Substitutions in a minibinder directed at an HPt domain

The target was an HPt domain-containing protein from Eubacteriales, possibly one domain of a longer chain: MVDFHKLRELGFDSENAKERFLGSEEFYFSCMKIYIRANDIAKLTELCRACDWENALECVHTMKGSTGNLALYGLYSHYSAMTDLFRSGEPLKAASLLPEAQEMEEKMRSAAGFYSAPEDV

The starting design was a minibinder of 72 residues: KKLILKLKLTKEEIAKMSKKELLKFFEKVLEPLEPFRSAEAFYDFTKYMQEVLENKKNPTKDVSVEIIATDN

Predicted complex (target, then binder):
Amino acid sequence: MVDFHKLRELGFDSENAKERFLGSEEFYFSCMKIYIRANDIAKLTELCRACDWENALECVHTMKGSTGNLALYGLYSHYSAMTDLFRSGEPLKAASLLPEAQEMEEKMRSAAGFYSAPEDV
Amino acid sequence: KKLILKLKLTKEEIAKMSKKELLKFFEKVLEPLEPFRSAEAFYDFTKYMQEVLENKKNPTKDVSVEIIATDN
């Protein structure tokens, strides 16, 4: 079962999500599951650790777009801030936002994991 | 492995397709992409989907995309 309270804490916009996903809750969570399985947060973490700022910017910009399309506006806003910091030449400030991003991504996984975890494992 | 999807819906198709038909179309596109676990392909797919749905409100153009997924 999906934890909609946790999703709301991530800025989930249920009406916008419904419109974007043709009224299909099942299709939405199938897409969210695919985002999670691509595991972009792990890639971003490794790129930041390697100080590979150009590829980190590309990664977080992709994550910004995907979370916006999933109507997860808390994550979208956070990744937008990281994107802006990378673009303004402040990569260490952008990377300092990574721990909170990791917490939000884990919350998203927790909120969706019960919905998909038994079939996915 | 590498997957290349070239997708196009004409403005006439967008105008005629029901929500149920569009959903089936998008589900069919998503199915072969899922095993690649590609963040870039997922973003390209969701962006394409949003462009199609926005165009459906007033179908004025064909909507196309090329999605590339690499399995590494």

The site was a mostly helical surface where the target's F21, L22, F27, C31, I34 and Y35 formed a hydrophobic patch, bordered by polar residues including R20, R37, D40, S66 and N69. The binder faced it with helix 2, helix 3 and the loop between them. All structures and effects on binding described here were computed, not measured, and may be mistaken. Each mutant was compared with its parent, the best design up to that point.

The first mutant combined L23→E and P32→L in helix 2. L23 had rested against the target's L22, S24 and F27, while P32 had no steady contact. The mutant was predicted to bind far worse. E23 hydrogen-bonded to the target's S24 but lost L22, L32 made no lasting contact, and the binder's F45, Q50 and L53 lost contacts too. Either a carboxylate beside the hydrophobic patch or a change in the helix on losing proline could have been responsible.

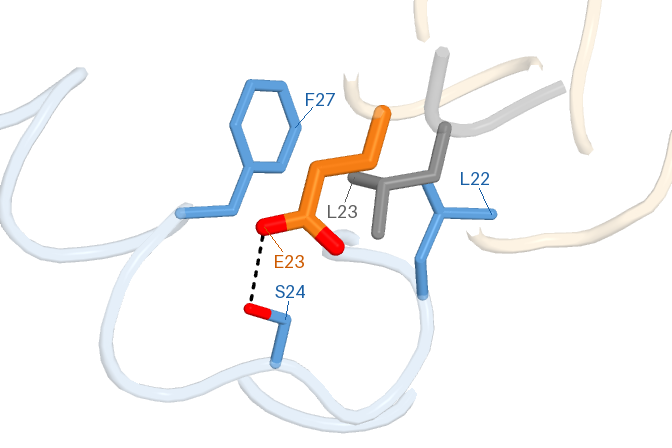
L23→E, with the old side chain in gray, the new one in orange and the target's L22, S24 and F27 in blue. Only one of the repeated predictions is pictured each time, with dashes for its possible hydrogen bonds; some don't hold up in repeat predictions, and the text doesn't count them.

E34→A and R37→K were tried together. E34, in helix 2, had touched the target's I34 and formed a salt bridge with its R37, against which the binder's own R37 lay despite their like charge. The predicted effect was strongly negative. A34 still reached I34, but the salt bridge was gone and K37 only grazed the target's R37 and A38. The pair thus loosened the hold on the target's arginine from both positions.

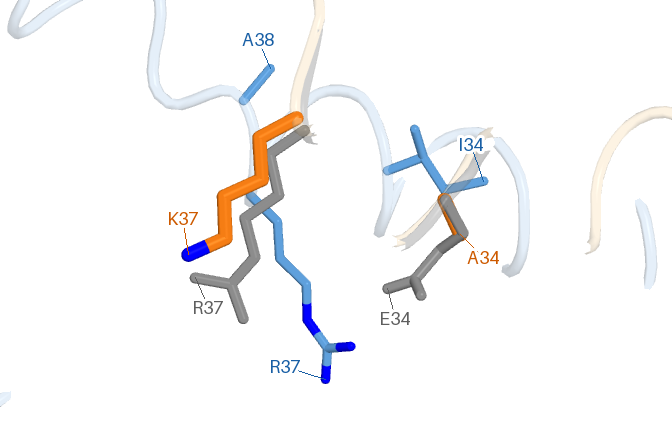
E34→A and R37→K beside the target's I34, R37 and A38.

L30→F and E34→L altered neighbouring turns of helix 2, where both old residues touched the target's I34 and E34 supplied the salt bridge. The modelled interaction became much weaker. The binder adopted a different pose, with F30 against the target's F21, C31 and L70, and L34 against its Y35, S66 and L70, with a backbone hydrogen bond to N69. The added hydrophobic bulk may have fitted the original arrangement poorly.

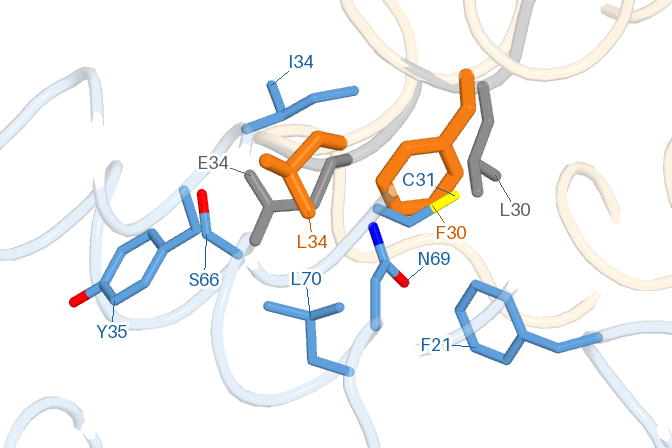
L30→F and E34→L, with the old binder laid onto the new pose, near the target's F21, C31, Y35, S66 and L70.

In helix 3, T46→L replaced a threonine that hydrogen-bonded to the target's N69. Predicted binding was essentially unchanged, and the parent was kept. L46 lay against the target's F21, S66 and N69, while the binder's F42 lost S66 and L70. New packing apparently offset what was given up.

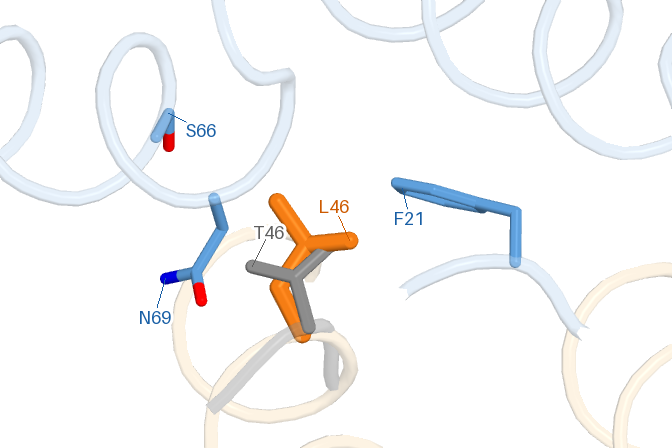
T46→L among the target's F21, S66 and N69.

A39→N and E40→K lay at the start of helix 3. A39 had only brushed the target's A38, D40, T62 and S66, and E40 had formed a salt bridge with its K43. This mutant was predicted to bind better and became the parent. N39 hydrogen-bonded to the target's D40 and S66 and packed against Y35 and T62, whereas K40 scarcely reached T62. An amide that both donates and accepts hydrogen bonds suits this polar spot and plausibly explains the gain, though the substitutions were not separated.

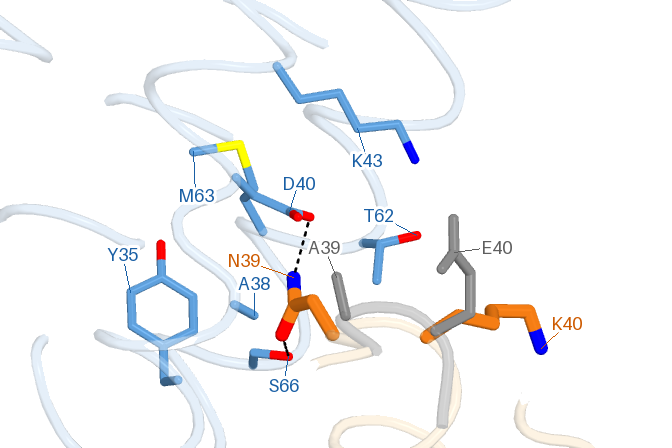
A39→N and E40→K near the target's Y35, D40, K43, T62 and S66.

K19→R and L23→K changed the early part of helix 2, where K19 touched the target's L22, and L23 its L22, S24 and F27. The predicted effect was neutral, and neither was retained. Both new residues kept these partners, although the binder's F45 and L53 slipped from the target's F27 and R20, respectively. The long aliphatic stem of lysine could probably stand in for leucine.

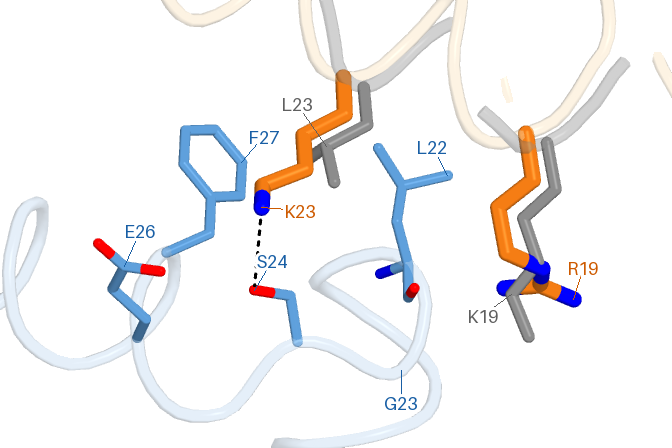
K19→R and L23→K alongside the target's L22, S24 and F27.

F45→Y added a hydroxyl to a helix 3 ring that leaned on the target's F27. It was expected neither to help nor to hurt, so phenylalanine stayed. Y45 made only glancing contact with the target's F27 and C31, suggesting that close packing of this ring was not essential.

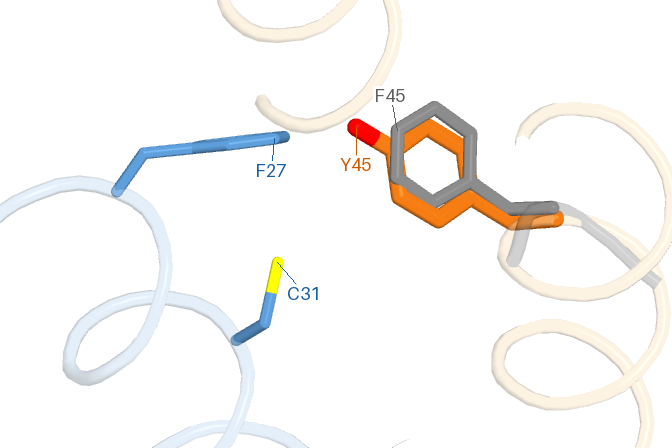
F45→Y next to the target's F27 and C31.

The next mutant carried L23→M and K40→I. L23 had contacted the target's L22, S24 and F27, and K40 had just reached T62. The pair was predicted to impair binding. M23 lost the target's S24, I40 merely skimmed E58 and T62, and the binder's Y43 and L53 came away from T62 and R20, respectively. These small losses may have added up, but could not be assigned to either substitution.

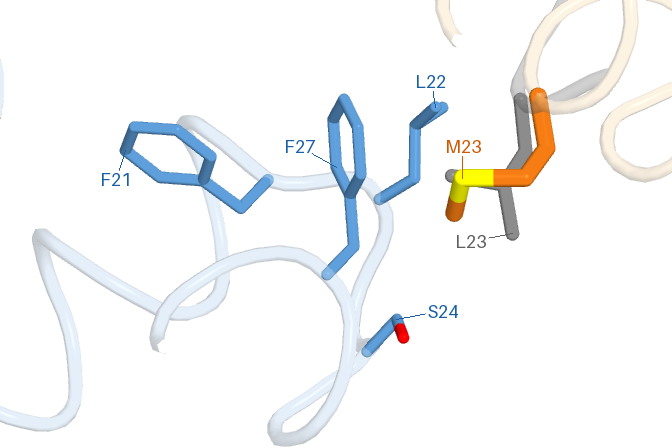
L23→M with the target's F21, L22, S24 and F27.

E27→L replaced a helix 2 glutamate that lay against the target's F27. The modelled interaction weakened. L27 touched the same ring and gained nothing else, so the contacts did not explain the result. A hydrophobic neighbour was evidently not reason enough to remove a polar side chain.

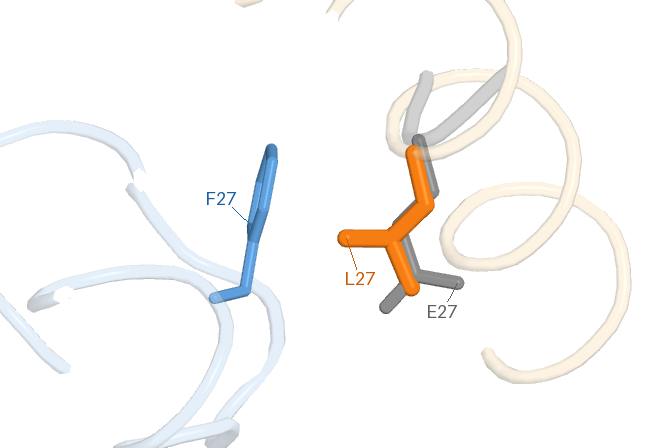
E27→L against the target's F27.

L30→V shortened a helix 2 residue that packed against the target's I34. The substitution was predicted to improve binding and was carried forward. V30 still touched I34, leaving no obvious explanation in the contacts. A smaller side chain may have let the helix settle more comfortably, which would agree with the displaced pose of the mutant containing F30.

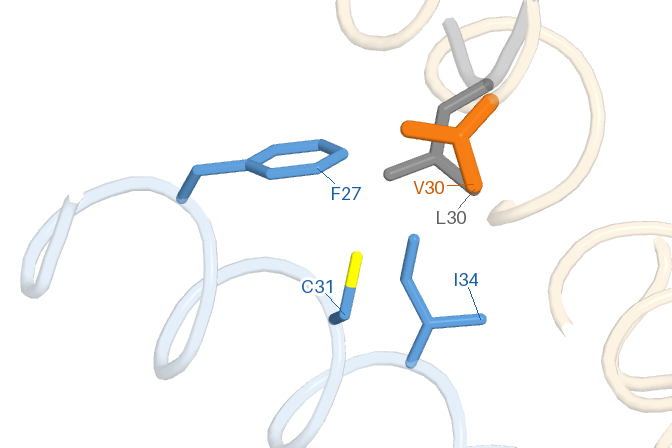
L30→V facing the target's F27, C31 and I34.

F45→K put a charged chain in place of the ring that contacted the target's F27. It was expected to hurt considerably. K45 found no steady partner, and the binder's V30 shifted from the target's I34 to F27 and C31. Since tyrosine had been tolerated with little contact, an aromatic ring here may matter chiefly for supporting the binder's helices beside the hydrophobic patch.

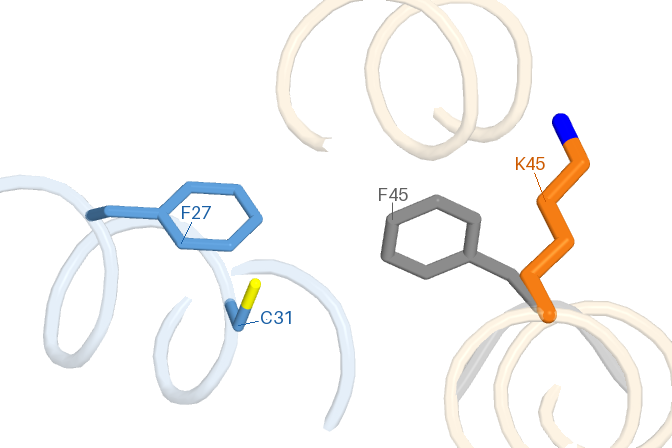
F45→K near the target's F27 and C31.

R37→D was paired with N39→A. The binder's R37 had lain against the target's R37 and V121, and N39 had hydrogen-bonded to the target's D40 and S66. The mutant was predicted to bind much worse. D37 formed a salt bridge with the target's R37, but V121 was no longer contacted and A39 could not make the hydrogen bonds. Turning a like-charge contact into an attractive one seemingly did not compensate for these losses.

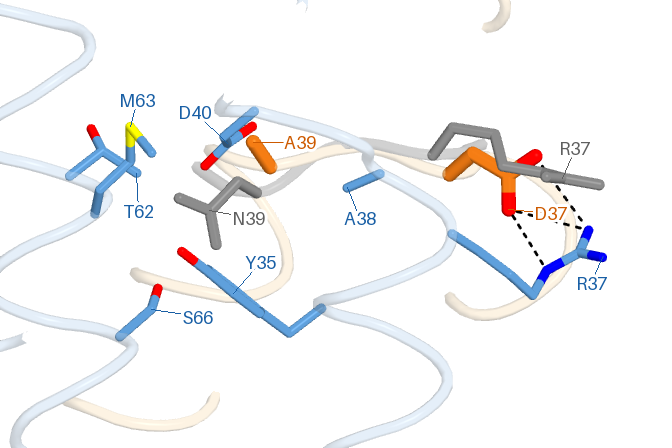
R37→D and N39→A by the target's Y35, R37, D40, T62 and S66.

R37→H and F42→R changed the same loop arginine along with a helix 3 residue nestled among the target's C31, I34, Y35, S66 and L70. The predicted effect was severely negative. No reliable pose emerged, so new contacts could not be described. Burying a charge in that largely hydrophobic hollow would probably be costly, although the histidine may have contributed.

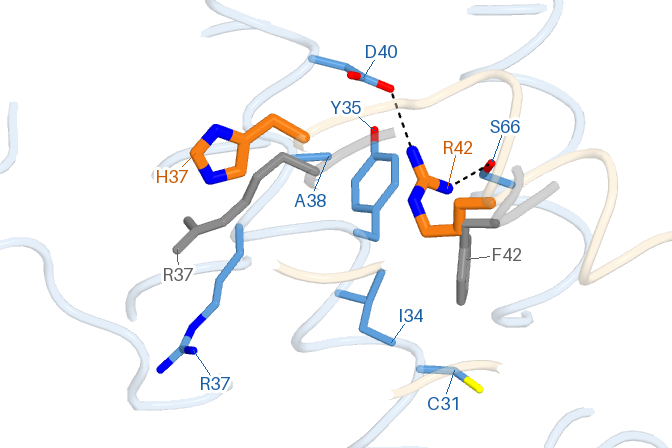
R37→H and F42→R, with the target's C31, I34, Y35, R37 and S66.

F26→Y and E34→G both fell in helix 2. F26 had packed against the target's L22 and F27, and E34 against its I34 and R37. The modelled interaction became far weaker. Y26 kept both partners, but G34 lost the salt bridge and hardly reached I34, and the binder's K19 and L23 left the target's L22. Glycine may have destabilised the helix, or the new hydroxyl may have disturbed its seating.

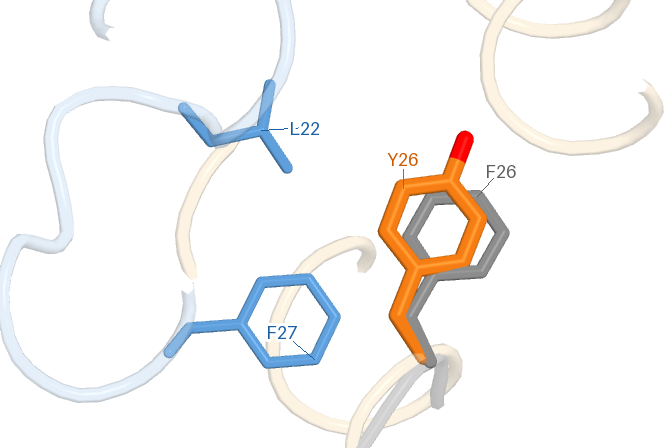
F26→Y against the target's L22 and F27.

E34→A was then combined with F42→L, replacing the glutamate that bridged to the target's R37 and the ring that contacted its C31, I34, Y35, S66 and L70. The mutant was predicted to bind better, and it became the parent. A34 retained the target's I34 and L42 retained C31, I34 and Y35, while the binder's V30 moved from I34 to F27 and N39 lost T62. Smaller side chains may have allowed a closer fit. The salt bridge was dispensable in this background, which cast suspicion on R37→K in the earlier mutant containing A34.

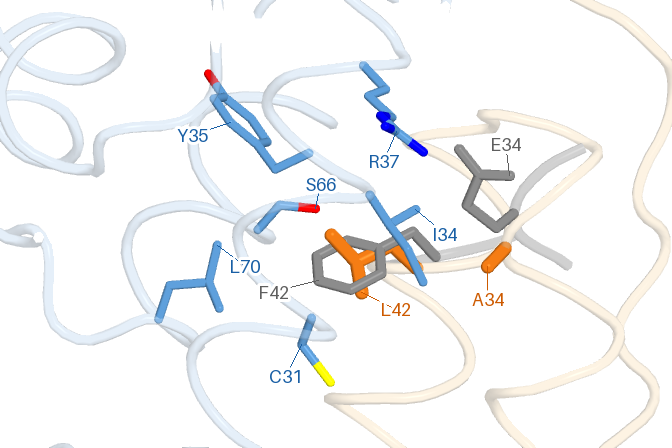
E34→A and F42→L around the target's C31, I34, Y35, R37, S66 and L70.

E27→Q and A34→Q placed amides at helix 2 positions that touched the target's F27 and I34, respectively. Predicted binding stayed about level, and the parent was retained. Both contacts persisted, and Q34 added a hydrogen bond to the backbone of the target's S30, with no evident net benefit. Glutamine may have preserved a polarity at position 27 that leucine lacked.

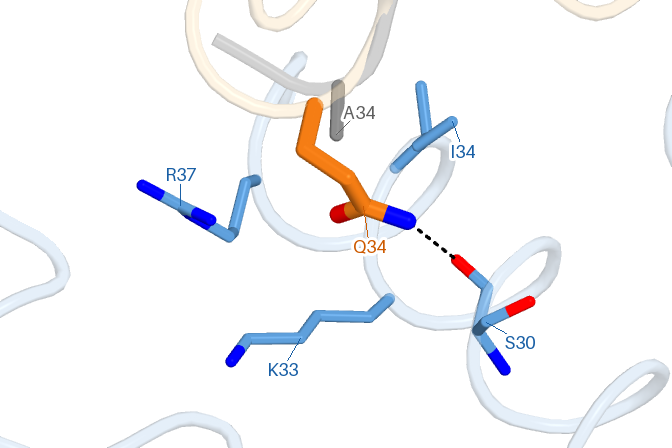
A34→Q near the target's S30, K33, I34 and R37.

The best design overall carried L30→V, E34→A, A39→N, E40→K and F42→L. It had a confidently modelled interface and was predicted to bind far better than the starting design.

Its sequence was: KKLILKLKLTKEEIAKMSKKELLKFFEKVVEPLAPFRSNKALYDFTKYMQEVLENKKNPTKDVSVEIIATDN

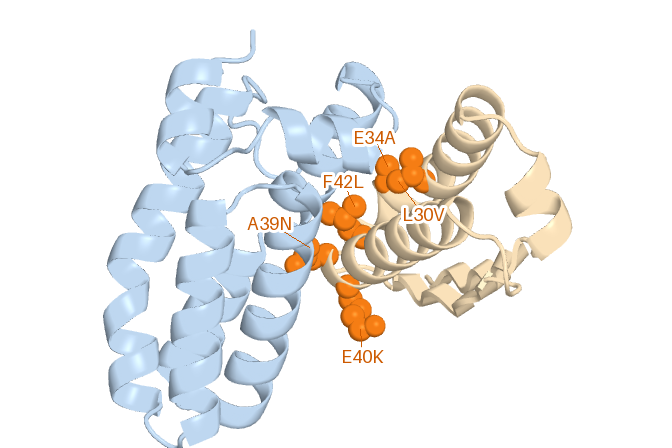
The final complex, with the target in pale blue, the binder in pale orange and side chains that differ from the start as orange spheres.

Taken together, the predictions favoured a binder that covered the target's F21, L22 and F27 with L23, F26, F45 and M49, and met its F27, C31, I34 and Y35 with modest nonpolar side chains, namely V30, A34 and L42. Binder position 45 did best with an aromatic ring, and position 27 with a polar residue. Around this core, the binder's N39 hydrogen-bonded to the target's D40 and S66, and its Q50 to R20, while position 46 accepted either threonine or leucine against N69. The binder's R37, which in the final model formed a salt bridge with the target's D120, seemed worth keeping despite its like-charged neighbour, though it was never changed alone.

The predictions argued against lysine at binder position 45 and leucine at 27. Less certainly, because these were tested only in pairs, they disfavoured glutamate at 23, a bulky ring at 30, glycine at 34 and arginine at 42. A good fit on the hydrophobic patch, with well-placed hydrogen bonds at its edge, appeared to count for more than extra bulk or any particular salt bridge.